Fitting an antibody to a bacterial cupin domain

The surface this antibody covered was a patchwork of strands, loops and a short stretch of helix, with charged and nonpolar side chains lying close together. It belonged to an (S)-ureidoglycine aminohydrolase cupin domain-containing protein from Pseudomonadota.

The target sequence, possibly one domain of the full protein: MTDASVSDISGIVDFAVATPELTHSKPAPDRLLAGTPEQKTRNFFSDSTGQFFAGTWESTPGKWRVRYAESEFCHILRGQVHIEDERGNGRTFQTGDSFVVPAGFIGTWHVKVPTLKLYAIFEAASK

The starting antibody Fv: VH: QVQLVQSGAEVKKPGASVKVSCKASGYTFILYDMHWVRQAPGQGLEWMGYIDPDEGTGKYNEKFKGKATMTSDTSASTAYMELSSLRSDDTAVYYCARDIVLLQSFAYWGQGTTVTVSS VL: DIVMTQSPSTLSASVGDRVTITCKASQSILQKLAWYQQKPGKAPKLLISDAHLLHSGVPSRFSGSGSGTEFTLTISSLQPDDFATYFCQQKFSYPWTFGQGTKLEIK

The predicted pose of the binder on its target:
Amino acid sequence: MTDASVSDISGIVDFAVATPELTHSKPAPDRLLAGTPEQKTRNFFSDSTGQFFAGTWESTPGKWRVRYAESEFCHILRGQVHIEDERGNGRTFQTGDSFVVPAGFIGTWHVKVPTLKLYAIFEAASK
Amino acid sequence: QVQLVQSGAEVKKPGASVKVSCKASGYTFILYDMHWVRQAPGQGLEWMGYIDPDEGTGKYNEKFKGKATMTSDTSASTAYMELSSLRSDDTAVYYCARDIVLLQSFAYWGQGTTVTVSS
Amino acid sequence: DIVMTQSPSTLSASVGDRVTITCKASQSILQKLAWYQQKPGKAPKLLISDAHLLHSGVPSRFSGSGSGTEFTLTISSLQPDDFATYFCQQKFSYPWTFGQGTKLEIK
């Protein structure tokens, strides 16, 4: 990691050419509701405060409970997810859709088919 | 401001139990796990586990399963850790700590609760 | 469990010195490592997240580096306030584990 160049073109992170590490994960067992989802994340960018992250995420099918302290922009590159709040009201998002899950959201994600998304995540500092 | 205020020091005999509280303020309690970390006298830090106040469940370091029980009361924004069947080697300072979700690092700590187990 | 081993266990140094503390993981933890400072009778204080990200309010003389299995915390010019015990912690996999600590003493 060089400390030069955040302010010039070489500081721009191009997802097409960058090679971030691939991390594997699963939902916490006590939040898992269905399936055996396997998740992969490529985090292309983390800002210097640790509050803003951007990258790609993918998951095999499954359903799990979510709790958002952060806001997350999502763009579905391929696949389909259904998101429900605690009252059972939900929306389905699929290839080409964009949405934001705002901080404070509690509910479920249900990945219906293998899904790949772009994300950008922001966590506000607690005062 | 985020604050984690723990209950006061406890002196207990072997075989007793103790329940330490951690009252949170300055943030939305249900959105974050509350972790517990112990530090025996003259020793390092040891992660014990966490409570997820949304689910009412958590994850324990296997070393402390059966010894520690972590709970929360969301209406009081308070996390609890109970230690059972106390032994002298349970003597330690016990901290509650809240992470930064994206960095998973403990940015906020309670002041610590000293539990002393002596006969 | 991932074992975190710090070296040295105790370090004596003078104000103005550049000091380096090392933390070694028993397996790769990528960059999932935090550093904490602890003074006697006080709770730990977060210094660095993800091996290199300086936490808000921490003086710029502190820096971290490393990935995989070897990590360093560096203080570029030691100040009187820096005499304390330092801990690394991995957050790559549960159970999260700390190094045994490095006590930085004034000489």

Every structure and outcome here was computed, so any effect on binding is a plausible prediction that has not been measured. Numbering runs sequentially along each chain. Antibody residues are labelled VH or VL, and unlabelled residues belong to the target.

The first mutant changed VH Leu31 to Tyr and VH Asp33 to Gln, both in CDR-H1. The leucine had rested against Ala69, Gly104 and Ile106, with a backbone hydrogen bond to Arg67, and the aspartate had formed a salt bridge with that arginine. The pair scored far below the start. No reliable binding pose emerged, and either the added bulk or the lost charge could have been responsible.

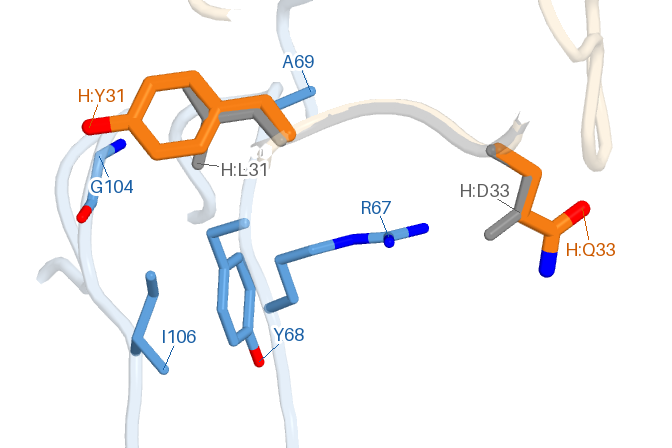
VH Leu31 to Tyr and VH Asp33 to Gln are overlaid on the starting pose near Arg67, Ala69 and Ile106, with old side chains gray, new ones orange and target residues blue. Dashes in these pictures mark polar contacts in a single prediction; a bond that most other predictions lack is treated as absent in the text.

In CDR-H3, VH Leu102 to Pro replaced a residue that lay against Phe53, Glu70, Ile121 and Glu123 and made a backbone hydrogen bond to Glu123. By the score it was far inferior to the start, and it could not be placed on the target with confidence. Proline has little reach and restricts the backbone, which probably spoiled the loop's fit.

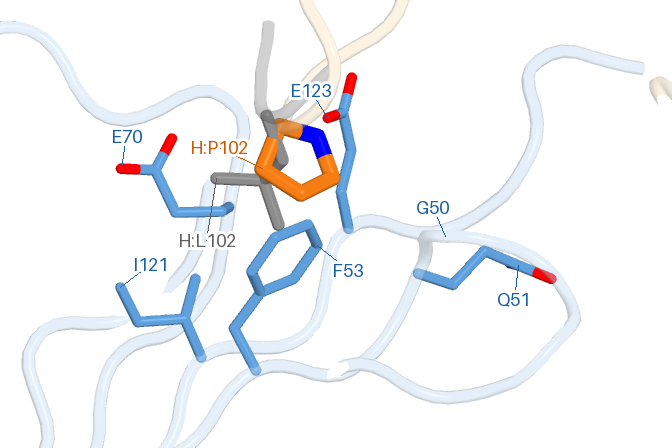
VH Leu102 to Pro is overlaid on the starting pose beside Phe53, Glu70, Ile121 and Glu123.

The next mutant combined VH Leu103 to Asn in CDR-H3 with VL Leu30 to Arg in CDR-L1. The VH leucine had sat against Gly50, while the VL leucine only grazed Glu21 and Thr23. This scored far below the start, with no dependable pose. Losing nonpolar contact may have hurt, but the two effects could not be separated.

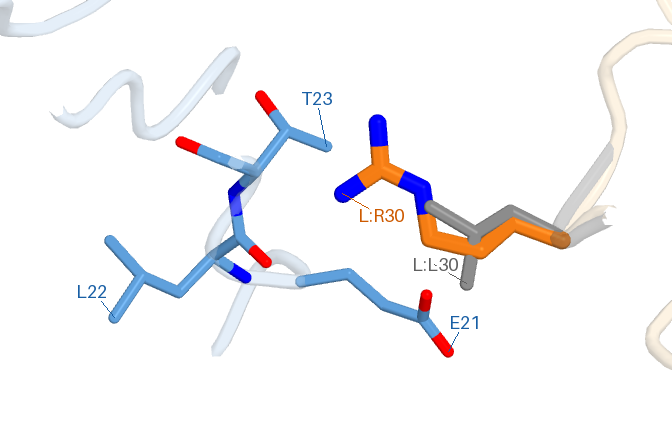
VL Leu30 to Arg is overlaid on the starting pose near Glu21, Leu22 and Thr23.

VH Leu31 to Tyr was then tried alone, at its seat against Ala69, Gly104 and Ile106. It was far inferior to the start by the score, and the pose was again uncertain. The tyrosine was thus harmful even with VH Asp33 intact, perhaps because its ring was too large for the site.

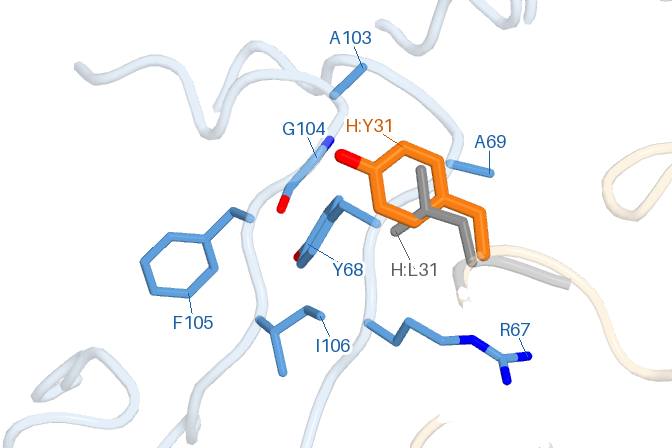
VH Leu31 to Tyr is overlaid on the starting pose among Arg67, Ala69, Gly104 and Ile106.

VH Leu102 to Met revisited the contact with Phe53, Glu70, Ile121 and Glu123. It scored above the start and became the best design so far. The methionine lay against Phe53 and Ile121, while VH Val101 gained packing with Glu123 and VH Leu103 with Phe53, although VL Leu53 left Ser48. A flexible, nonpolar side chain may have let its neighbors settle closer.

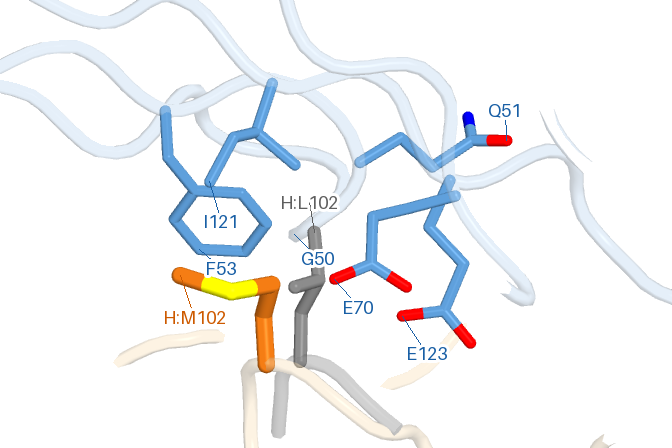
VH Leu102 to Met is shown with Phe53, Glu70, Ile121 and Glu123.

On that background, VH Ile30 to Leu altered a CDR-H1 residue that touched Ile106 and made a backbone hydrogen bond to Arg67. The mutant scored about level with the best design so far and was not kept. Leucine lost the hydrogen bond but still met Ile106, suggesting that either shape could cover this nonpolar spot.

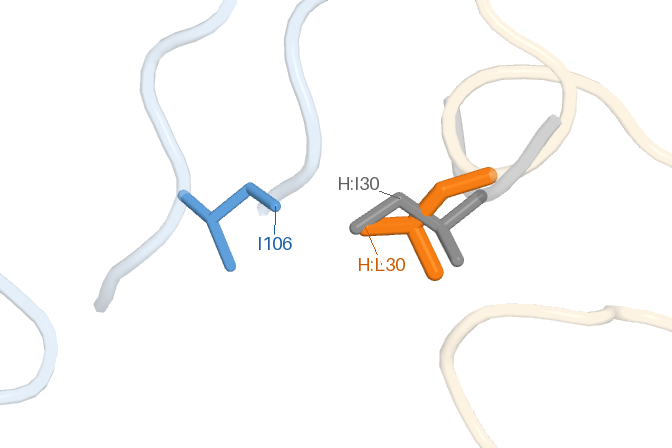
VH Ile30 to Leu is shown next to Ile106.

In CDR-H2, VH Glu55 to Leu replaced a side chain that lay along Arg31 and Arg65 and formed salt bridges with both. The result was far superior by the score, and the mutation was carried forward. The leucine packed against Asp30 and Arg31 in the target's helix. Elsewhere, VH Gln1 gained a backbone hydrogen bond with Lys127, and VH Val101 lost its packing with Glu123. With VH Asp52, VH Asp54 and the target's Asp30 nearby, the glutamate may have been one negative charge too many. Leucine would relieve that crowding and cost less to remove from water.

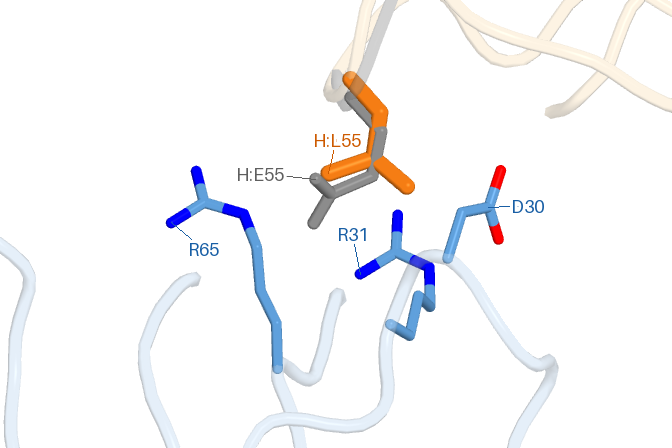
VH Glu55 to Leu is shown with Asp30, Arg31 and Arg65.

Next came VH Tyr32 to Thr in CDR-H1, together with VL Gln31 to Arg in CDR-L1. The tyrosine had leaned on Ala69, and the glutamine had just brushed Glu21. The mutant scored far below the best design so far. The new arginine lay against Glu21 and made a backbone hydrogen bond to it, but the threonine hardly reached Arg67 or Ala69. Among other shifts, VH Asp54 lost its packing with Arg67, and VH Arg98 traded a hydrogen bond to Ser126 for a salt bridge with Glu123. The missing aromatic ring was a plausible cause, though neither mutation was tested alone.

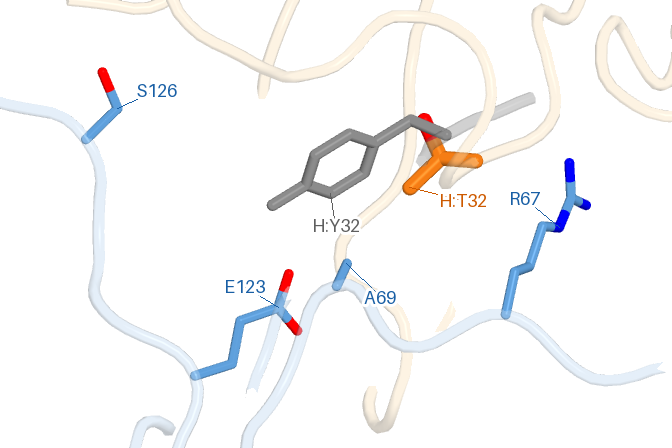
VH Tyr32 to Thr is shown with Arg67, Ala69, Glu123 and Ser126.

VL Gln31 to Ser changed that same faint contact with Glu21. It proved superior by the score and became the best design so far. Serine made two hydrogen bonds to Glu21, through its backbone and its side chain, while VL Leu30 lost its packing there. The short hydroxyl probably suited the glutamate better than a long, mobile amide did.

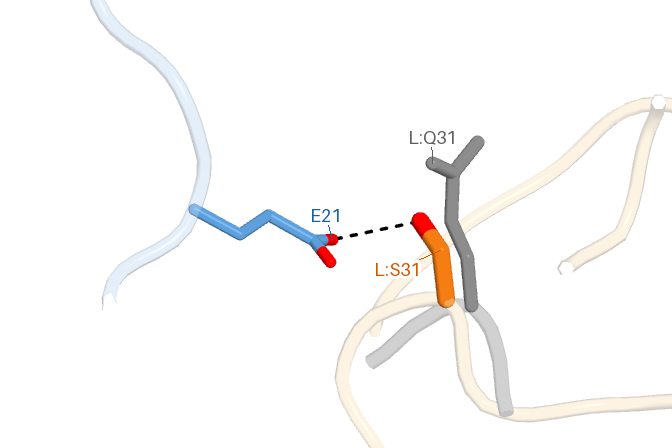
VL Gln31 to Ser is shown beside Glu21.

VL Ser31 to Gly then removed the side chain that bonded to Glu21. Glycine scored below serine, which stayed. The backbone hydrogen bond survived, and VL Ser67 picked up a bond to Glu21, but this apparently did not offset the missing hydroxyl or a floppier loop.

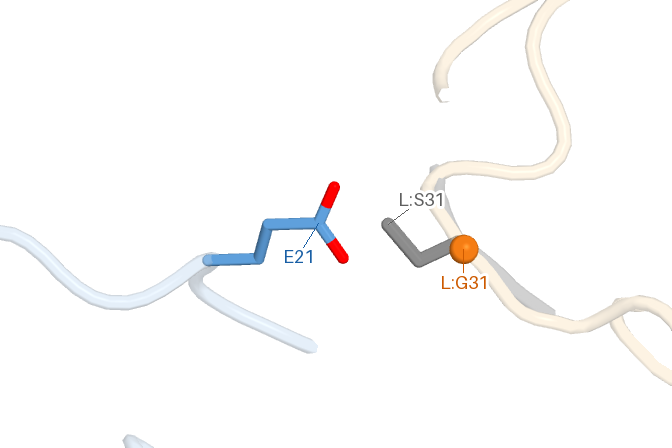
VL Ser31 to Gly is shown beside Glu21.

Back in CDR-H3, VH Leu103 to His changed a residue that by now covered both Gly50 and Phe53. By the score, it was far inferior to the best design so far. Histidine only skimmed those two residues, probably because a flat, polar ring was a poor match for the nonpolar patch.

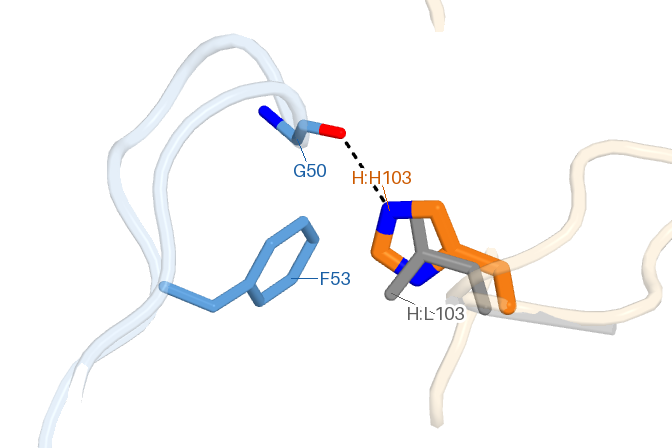
VH Leu103 to His is shown with Gly50 and Phe53.

At the end of the same loop, VH Tyr108 to Arg replaced a ring that rested on Ser126 and hydrogen-bonded to its backbone. This scored below the best design so far. Arginine made only glancing contact with Ser126 and Lys127. It likely could not reproduce the ring's fit, and its charge may have been unwelcome near the lysine.

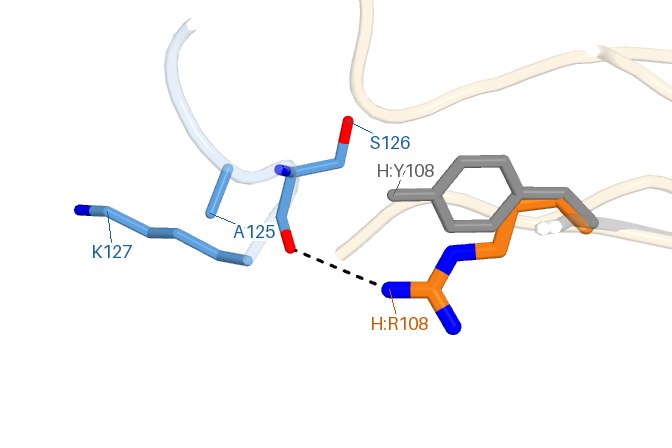
VH Tyr108 to Arg is shown with Ala125, Ser126 and Lys127.

In CDR-L2, VL His52 to Thr altered a contact with the target's Met1. The score was essentially unchanged, and the histidine was retained. Threonine had no lasting contact with the target, so touching the tip of that chain seemed to matter little.

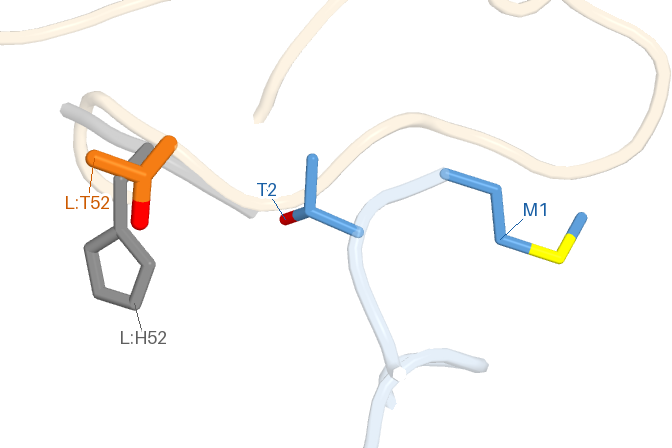
VL His52 to Thr is shown near Met1 and Thr2.

VH Tyr27 to Val shrank a CDR-H1 residue that scarcely reached Ser126. The mutant was inferior by the score to the best design so far. Valine made no consistent target contact, but so small a loss hardly explained the result. The tyrosine may have been supporting its own loop.

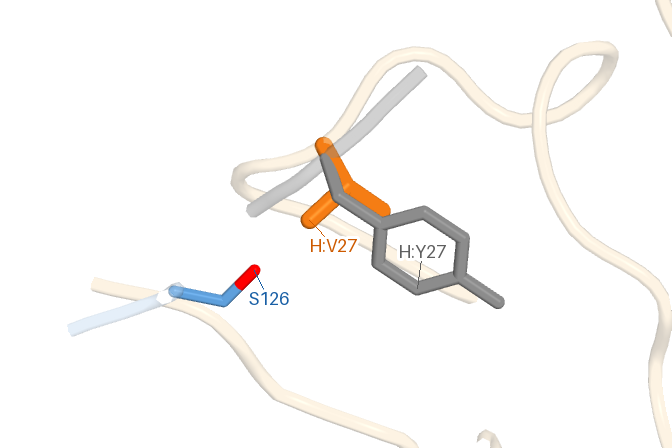
VH Tyr27 to Val is shown near Ser126.

VH Leu103 to Ala trimmed the side chain lying over Gly50 and Phe53. It scored below the best design so far. Alanine had no stable hold on the target, presumably being too short. Taken with the larger drop for histidine, this suggested that a gap here cost less than an ill-fitting polar group.

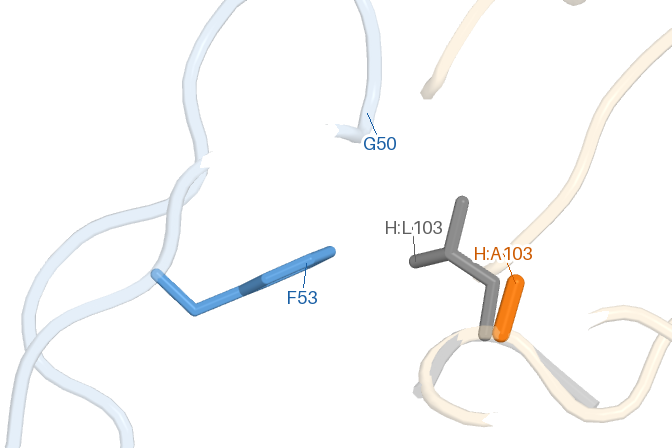
VH Leu103 to Ala is shown with Gly50 and Phe53.

Another mutant paired VH Asp99 to Ile in CDR-H3 with VL His55 to Leu in CDR-L2. Neither original residue had kept up any contact with the target. The pair scored above the best design so far, and both mutations were kept. The isoleucine lightly touched Glu123, and the leucine brushed Ser48. VH Tyr32 gained packing and a hydrogen bond with Glu123, and VH Gly26 bonded backbone to backbone with Lys127, while VH Met102 lost a backbone hydrogen bond to Glu123 seen in the preceding best design. Removing an acid near Glu123 may have helped the loops rearrange, but neither mutation could be credited alone.

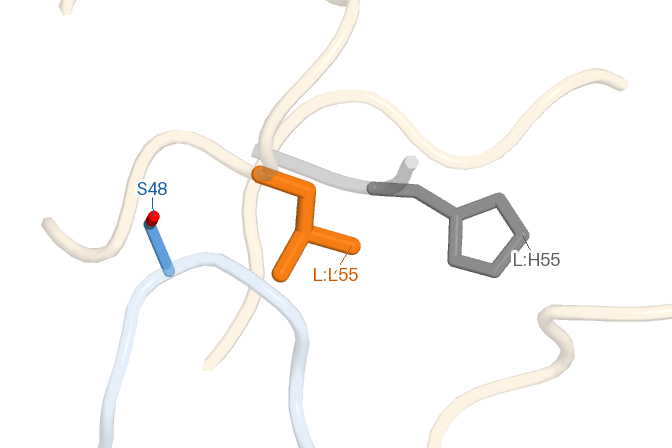
VL His55 to Leu is shown next to Ser48.

That mutant was the best overall, scoring far above the start with a confidently predicted interface. It carried VH Glu55 to Leu, VH Asp99 to Ile, VH Leu102 to Met, VL Gln31 to Ser and VL His55 to Leu.

The final design: VH: QVQLVQSGAEVKKPGASVKVSCKASGYTFILYDMHWVRQAPGQGLEWMGYIDPDLGTGKYNEKFKGKATMTSDTSASTAYMELSSLRSDDTAVYYCARIIVMLQSFAYWGQGTTVTVSS VL: DIVMTQSPSTLSASVGDRVTITCKASQSILSKLAWYQQKPGKAPKLLISDAHLLLSGVPSRFSGSGSGTEFTLTISSLQPDDFATYFCQQKFSYPWTFGQGTKLEIK

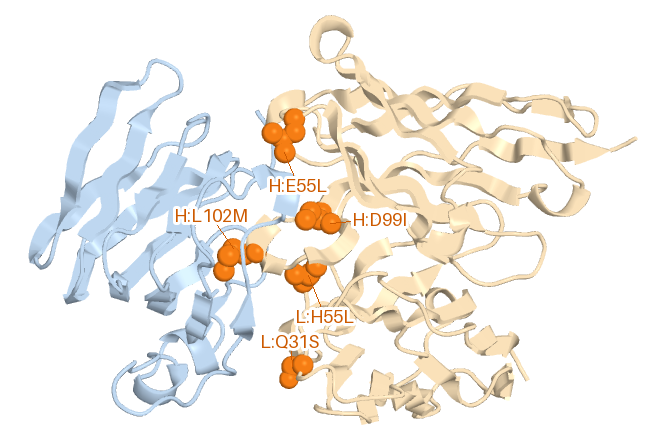
The whole final complex is shown with the target pale blue, the antibody pale orange and the side chains that differ from the start as orange spheres.

For this target, the predictions favored well-sized nonpolar side chains at three sites: VH Leu31 against Ala69, Gly104 and Ile106; VH Leu55 against the helix at Asp30 and Arg31; and VH Met102 with VH Leu103 over Phe53, the methionine also reaching Tyr119 and Ile121. Polar contacts completed the modelled interface. VH Asp33, VH Asp52 and VH Asp54 paired with the cluster of Arg31, Arg65 and Arg67, while VH Tyr32 and VH Arg98 held Glu123, and VL Ser31 and VL Lys32 held Glu21.

The predictions also favored keeping VH Tyr27 and VH Tyr108, and adding VH Ile99 and VL Leu55 as a pair. They weighed against tyrosine at VH 31, proline at VH 102, a small or polar residue at VH 103 and glycine at VL 31. They also argued against glutamate at VH 55, where nonpolar packing was preferred even at the price of that residue's salt bridges.